Designing an antibody against a RelE/ParE family toxin

A tyrosine in the target's N-terminal loop offers a binder both an aromatic ring and a hydroxyl, next to a surface of strands and helices. The target is a type II toxin-antitoxin RelE/ParE family toxin from Yokenella regensburgei, possibly a single domain of it, and the binder is an antibody Fv. All structures and outcomes here are computed, with no binding measurement behind them.

Target sequence: MMKYLSFIETPLFSRDRHSVMEEDEFQELQSYLLEHHEHGYVIAGTGGCQKIRWSRRNVAGKRGGIRVIYYVRLCSEKIYLLMVYPKNVKDDLTEKEKQAIAKVIHTLR

Starting antibody: VH: QVQLVQSGAEVKKPGSSVKVSCKASGGSFSRYVISWVRQAPGQGLEWMGGIFPNVDGTNYAQKFQGRVTITADESTSTAYMELSSLRSEDTAVYYCAREKLRLGSNRLDYWGRGTLVTVSS VL: DIQMTQSPSTLSASVGDRVTITCRASEGILDQLAWYQQKPGKAPKLLIYKADTLQSGVPSRFSGSRSGTEFTLTISSLQPDDFATYYCQQHLRTPRTFGGGTKVEIK

Folding the sequences together gives this model.
Amino acid sequence: MMKYLSFIETPLFSRDRHSVMEEDEFQELQSYLLEHHEHGYVIAGTGGCQKIRWSRRNVAGKRGGIRVIYYVRLCSEKIYLLMVYPKNVKDDLTEKEKQAIAKVIHTLR
Amino acid sequence: QVQLVQSGAEVKKPGSSVKVSCKASGGSFSRYVISWVRQAPGQGLEWMGGIFPNVDGTNYAQKFQGRVTITADESTSTAYMELSSLRSEDTAVYYCAREKLRLGSNRLDYWGRGTLVTVSS
Amino acid sequence: DIQMTQSPSTLSASVGDRVTITCRASEGILDQLAWYQQKPGKAPKLLIYKADTLQSGVPSRFSGSRSGTEFTLTISSLQPDDFATYYCQQHLRTPRTFGGGTKVEIK
Repeated sequence: MMKYLSFIETPLFSRDRHSVMEEDEFQELQSYLLEHHEHGYVIAGTGGCQKIRWSRRNVAGKRGGIRVIYYVRLCSEKIYLLMVYPKNVKDDLTEKEKQAIAKVIHTLR
Repeated sequence: QVQLVQSGAEVKKPGSSVKVSCKASGGSFSRYVISWVRQAPGQGLEWMGGIFPNVDGTNYAQKFQGRVTITADESTSTAYMELSSLRSEDTAVYYCAREKLRLGSNRLDYWGRGTLVTVSS
Repeated sequence: DIQMTQSPSTLSASVGDRVTITCRASEGILDQLAWYQQKPGKAPKLLIYKADTLQSGVPSRFSGSRSGTEFTLTISSLQPDDFATYYCQQHLRTPRTFGGGTKVEIK
């Protein structure tokens, strides 16, 4: 029998999510992750965090792209939502940011 | 408006099984987690398990593993909880409840009215 | 399993009083704590989730706070409708677990 996963938001994610998507679109993102979380790009140096690209419904064209950084912990049935940001604000995580994420991930055990 | 309608009270003998239903109306069934929580007379609340019908996924409290089976029927928007090998300490009100935002977080913002199951000889 | 120790078990108060209920988790649960209100013969009602976030439609006299593994529900000015039993619940780990409850009674 398959187990279902549930979400944990960091304070950073919760704050920034409100500036980049509405509640109903956030629910669409969550539904996507419940079914397709395995398809995210693994970010080296973070202890297994993943990134997906999301196209915002209310921001037309290629400039509507955002990035969602998350971590799946199957043993606790959780998807941790770590960061969300528009592509035009930030493209890739720095090494310092990756190390900070890895440290956070280690403490979530 | 979301409503969860549960089946009626039942009286059972020790060693038998009970199957309680929880019909959802006023919303999309397959996108919500349905959890089961029981409350013995004069006692607190005890989470038993839940189901996410979208992926037919279940989580169970270890205490009930092997005795409880939670299922869902999307065509009727109904979740079921079956508890087997009943004992007198299984006498309780059994609630179904669901997550408000389809988030799968297991915080329970819509509750059924409860189903009393009495187990006596 | 994560044990949720709730105190006090019973509390007598008058309308207008400030009421504080405490819940302690046996291990770290981040902010993954909800508060429920239950009246006799009724299903529980969600008040607060993620430790301090007020559920829609819940009066602002209810608030929640967290210090480490200790969580507090506060009713700033008790109303007649608030006489009930209150439960905390952690929603981080399986199985989800509830505190033992705090019955708030008329003094």

The prefixes H: and L: mark the heavy and light chains, each numbered sequentially, and target residues have no prefix. At the start, H:Val33, H:Phe52 and H:Asn59 surround that tyrosine, Tyr4, while CDR-L3 hydrogen-bonds to Glu77 and Lys78. Each variant is compared with the baseline, the best design so far.

H:N54Y + H:L103Y is a better predicted binder. H:Asn54 in CDR-H2 only grazes Glu35, whereas tyrosine lies against Ser31 and Glu35. In CDR-H3, H:Leu103 hardly reaches Gln30, but its replacement contacts Glu9 and hydrogen-bonds to Arg17 and Glu23. Either larger side chain could supply the gain, and both enter the baseline.

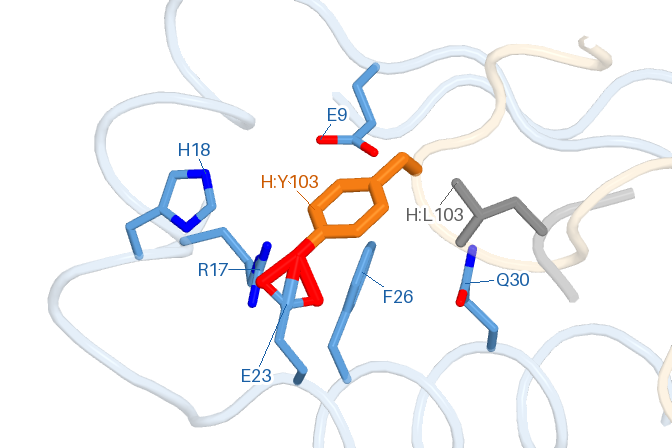
H:L103Y near Glu9, Arg17 and Glu23, with the old binder overlaid on the new pose, the old side chain gray, the new one orange and target residues blue. Each close-up shows one of several predicted models, with close polar atoms joined by dashes; the text counts only contacts that most of the models share.

H:R102Y leaves predicted affinity about the same. This CDR-H3 arginine rests against Phe26 and forms a salt bridge with Glu23. Tyrosine instead lies along Gln27, Gln30 and Leu34 and hydrogen-bonds to Ser31. The two sets of contacts seem comparable in value, and arginine stays.

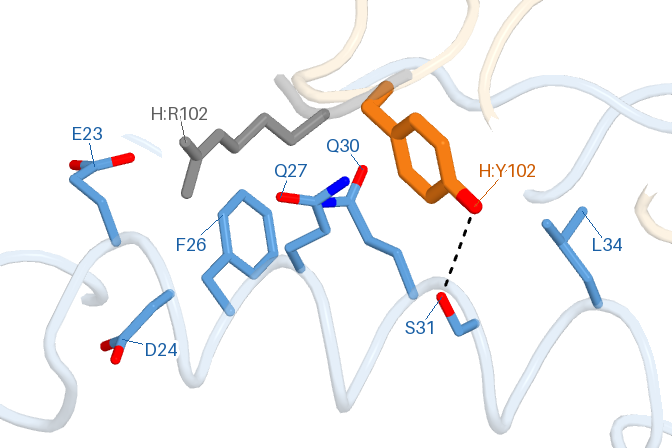
H:R102Y beside Glu23, Phe26, Gln27, Gln30, Ser31 and Leu34.

With H:Y54F, the calculation shows no real preference. Phenylalanine keeps the contacts with Ser31 and Glu35 and adds Leu34, suggesting that the hydroxyl is dispensable against this helix. The baseline keeps tyrosine.

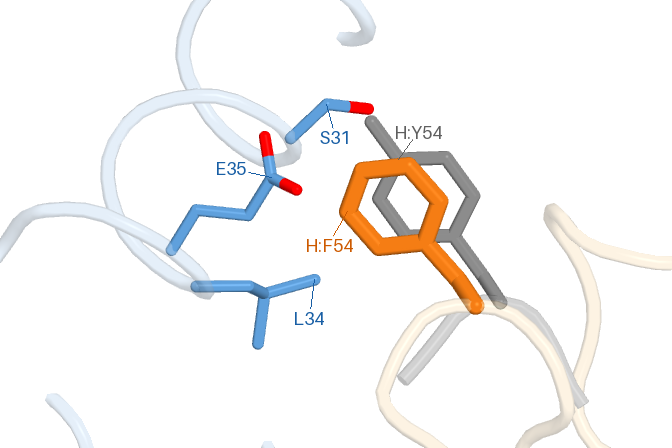
H:Y54F with Ser31, Leu34 and Glu35.

H:F52K + L:R93F is far less likely to bind, by the model. In the baseline, H:Phe52 touches Tyr4 and Leu34, and L:Arg93 in CDR-L3 sits near the similarly charged Arg73. The variant has no reliable pose to inspect. Putting a charge against hydrophobic groups is a plausible cost, although the pair cannot be separated.

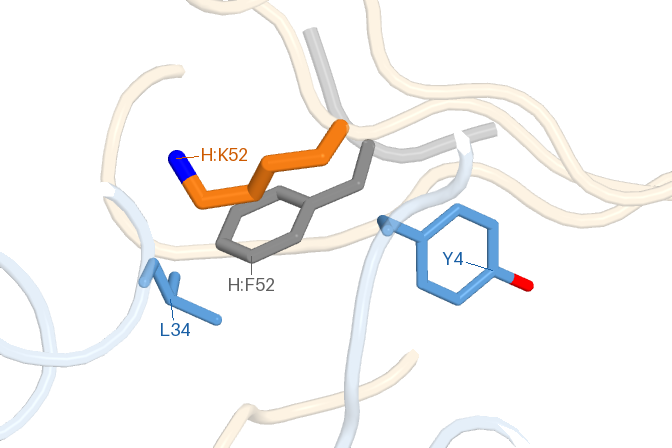
H:F52K near Tyr4 and Leu34.

Predicted affinity increases with L:R96K. The CDR-L3 arginine lies close to Lys78, positive against positive, while the lysine makes no persistent target contact in this structure. Since the charge is unchanged, the smaller end group may simply ease the repulsion. The substitution is kept, even though H:Leu101 loses a backbone hydrogen bond to Gln30.

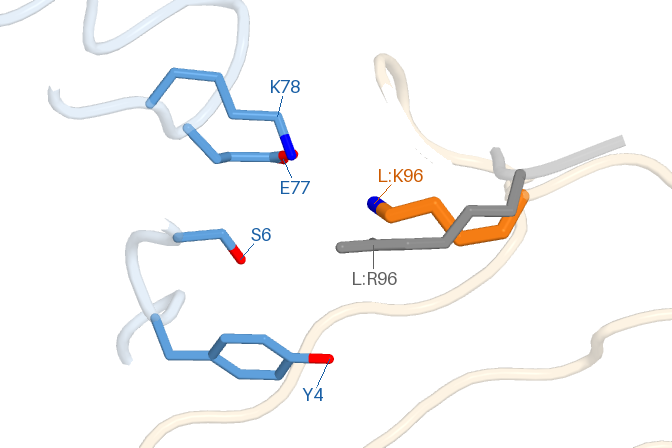
L:R96K with Tyr4, Ser6, Glu77 and Lys78.

The calculation strongly disfavors H:N106W + L:K50Y. H:Asn106 in CDR-H3 only brushes Ser6 and Lys78, and L:Lys50 in CDR-L2 brushes Ser14. No dependable pose emerges with the aromatics. Faint contact need not mean spare room, and either ring may crowd the interface.

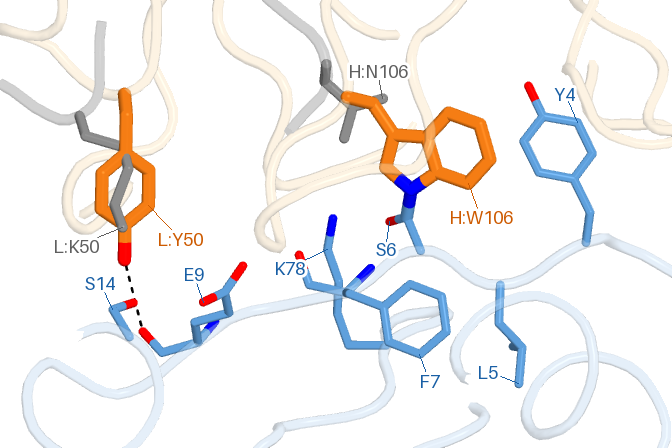
H:N106W + L:K50Y near Ser6, Ser14 and Lys78.

H:V33T is a poorer predicted binder. Threonine in CDR-H1 touches Tyr4 just as valine does, and H:Asn106 even gains a hydrogen bond to Ser6, so the contacts alone do not explain the loss. Exchanging a methyl for a hydroxyl may bring unwanted polarity beside the ring.

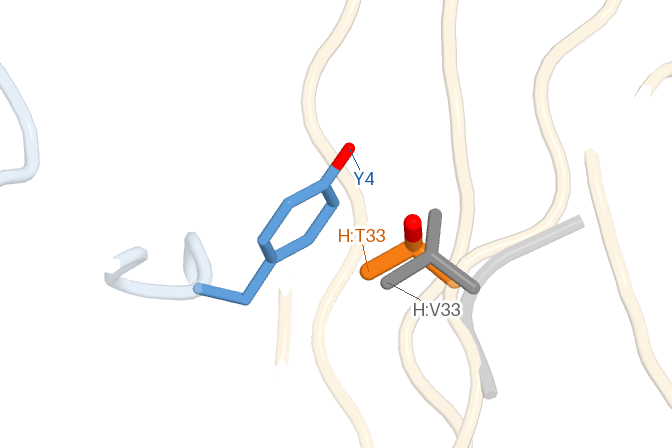
H:V33T next to Tyr4.

For H:G104Y + L:H91L, predicted affinity decreases. H:Gly104 in CDR-H3 skims Phe7, whereas tyrosine leans on Ser14, and H:Tyr54 loses a hydrogen bond to Glu35. Leucine in CDR-L3 preserves the backbone bond from L:His91 to Lys78. The heavy-chain loop may need glycine's small size or flexibility, but this pair cannot establish that.

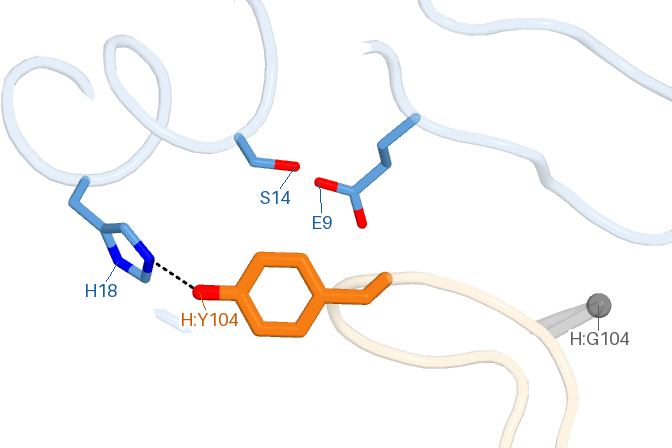
H:G104Y near Glu9, Ser14 and His18, with the old binder overlaid on the new pose.

H:V33D is much less likely to bind, by the model, and yields no trustworthy pose. Aspartate replaces valine's nonpolar contact with Tyr4 by a charge that is costly to shield from water. Together with the threonine result, this suggests that the position needs a hydrophobic side chain.

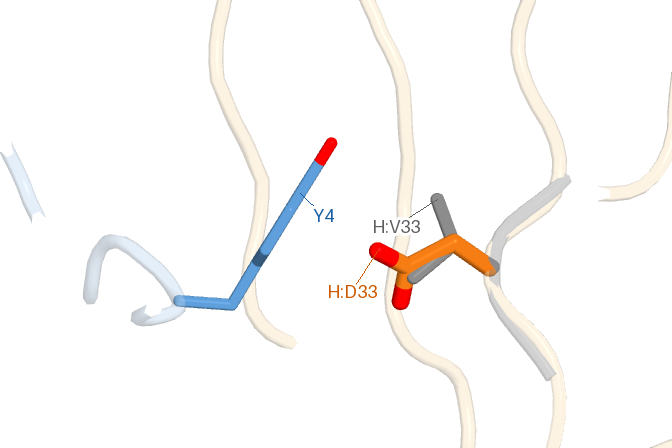
H:V33D beside Tyr4, with the variant overlaid on the earlier design's pose.

Predicted affinity decreases sharply with H:E99S. The glutamate, at the base of CDR-H3, scarcely meets Tyr4, and the serine variant cannot be placed with confidence. So faint a contact does not account for the loss; perhaps glutamate supports the loop's shape.

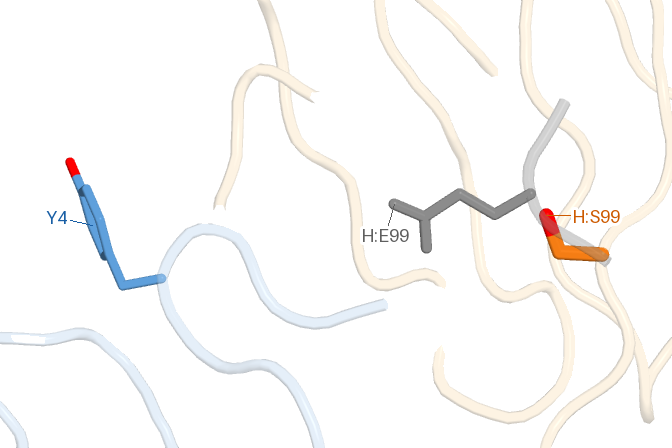
H:E99S near Tyr4.

H:R31K + H:F52L is favored by the calculation. In CDR-H1, the hydrogen bond from H:Arg31 to Ser31 gives way to a passing lysine contact. H:Leu52 retains phenylalanine's contact with Tyr4 but not, in this structure, with Leu34. Meanwhile H:Asn59 settles against Glu77 and H:Tyr103 against Ser31, so the benefit may lie in a subtle reseating. Both substitutions carry forward, with the credit unassigned.

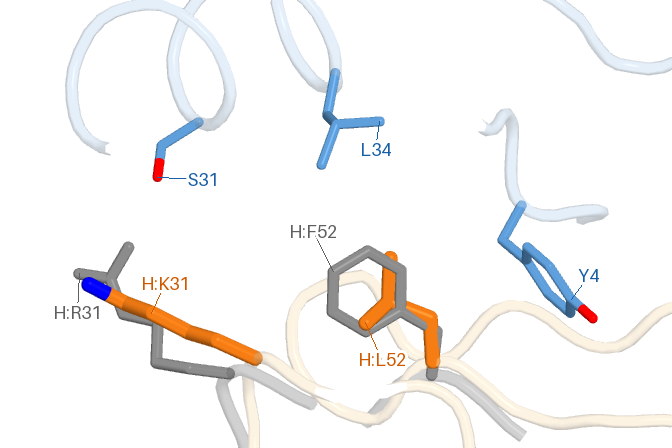
H:R31K + H:F52L with Tyr4, Ser31 and Leu34.

H:K31L + H:T58W makes a poorer predicted binder. Leucine gives up lysine's light touch on Ser31. Tryptophan in CDR-H2 keeps threonine's backbone hydrogen bond to Met2 and adds contact with Met1. A chain terminus is often mobile and may reward extra packing little, but the cause of the loss is unclear.

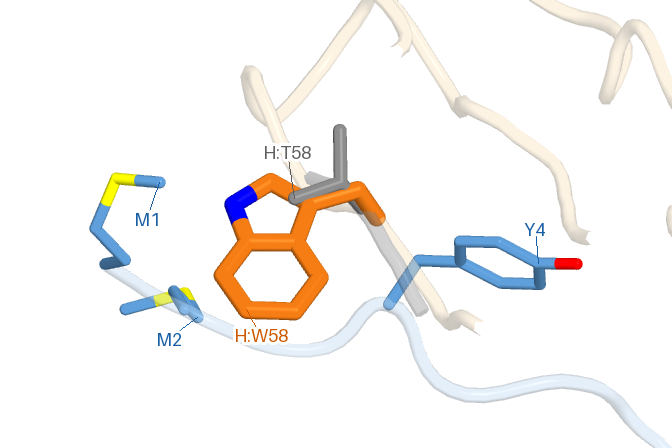
H:T58W near Met1, Met2 and Tyr4.

The calculation disfavors H:G50D + H:Y54F. H:Gly50 in CDR-H2 hardly meets Tyr4, while aspartate presses against it and forms a hydrogen bond. However, H:Asn59 loses its bond to the Tyr4 backbone. H:Phe54 again adds Leu34 to the Ser31 and Glu35 contacts, and it was neutral alone, so suspicion falls on the new charge beside Tyr4.

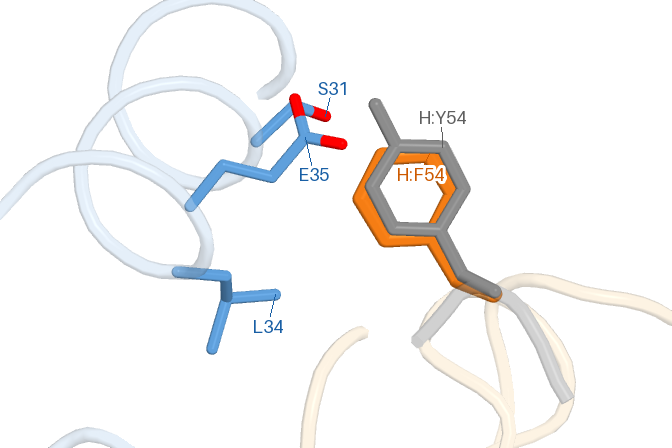
H:Y54F alongside Ser31, Leu34 and Glu35.

L:H91L alone leaves predicted affinity essentially unchanged, and histidine stays. Both residues bond to Lys78 through the backbone, which probably explains the tolerance. This also points to H:G104Y as the likelier liability in the earlier pair, though the baseline has since changed.

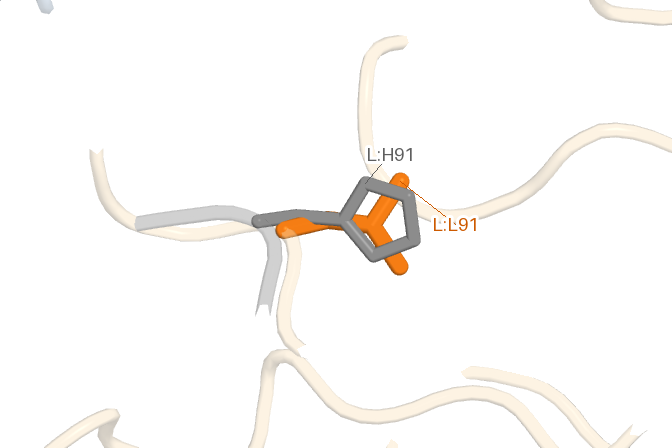
L:H91L, with no target residue close enough to be drawn.

H:Y54F + H:Y103P is more likely to bind, by the model, and is adopted. H:Phe54 once more covers Ser31, Leu34 and Glu35. H:Tyr103, which in this baseline spreads over Phe7, Gln27, Gln30, Ser31 and Leu34, shrinks to a proline touching Gln27 and Gln30. H:Leu101 gains a backbone hydrogen bond to Gln27 as H:Arg102 releases that residue. Because H:Y54F alone was neutral earlier, proline is the likelier contributor, perhaps by stiffening CDR-H3 in a useful shape.

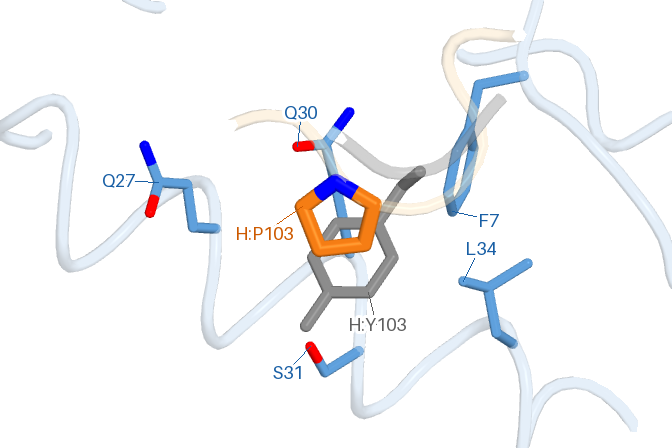
H:Y103P with Phe7, Gln27, Gln30, Ser31 and Leu34.

That variant is the best overall, with a confidently modelled interface, and is a far better predicted binder than the start. It carries H:R31K + H:F52L + H:N54F + H:L103P + L:R96K.

Final antibody: VH: QVQLVQSGAEVKKPGSSVKVSCKASGGSFSKYVISWVRQAPGQGLEWMGGILPFVDGTNYAQKFQGRVTITADESTSTAYMELSSLRSEDTAVYYCAREKLRPGSNRLDYWGRGTLVTVSS VL: DIQMTQSPSTLSASVGDRVTITCRASEGILDQLAWYQQKPGKAPKLLIYKADTLQSGVPSRFSGSRSGTEFTLTISSLQPDDFATYYCQQHLRTPKTFGGGTKVEIK

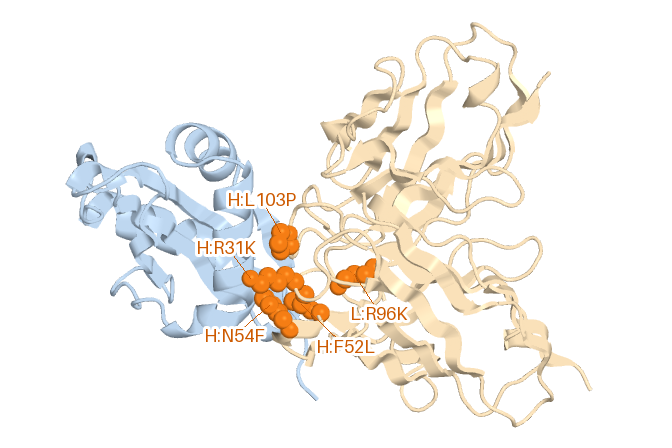
The whole final complex, with the target pale blue, the binder pale orange and side chains that differ from the start as orange spheres.

The predictions favor nonpolar side chains around Tyr4, as in H:Val33 and H:Leu52, with H:Asn59 bonding to its backbone and H:Thr58 to that of Met2. On the neighboring helix, they favor an aromatic H:54 across Ser31, Leu34 and Glu35, lysine at H:31, and a compact proline at H:103 against Gln27 and Gln30. In the final model, H:Arg102 pairs with Glu9 and Glu23, although tyrosine did as well earlier, while H:Gly104 bonds to the Phe7 backbone and H:Asn106 to Ser6. The light chain touches Ile8 through L:Leu30 and L:Gln32 and holds Lys78 through the CDR-L3 backbone. Lysine is preferred to arginine at L:96, where it ends up paired with Glu77, though still near Lys78.

The calculations argue against polar or charged replacements at H:33 and against exchanging H:Glu99 for serine. Less certainly, since these came in pairs, they discourage charge at H:50 or H:52 and bulky rings at H:104, H:106 or L:50. This target appears to reward a close fit with intact backbone hydrogen bonds more than added bulk.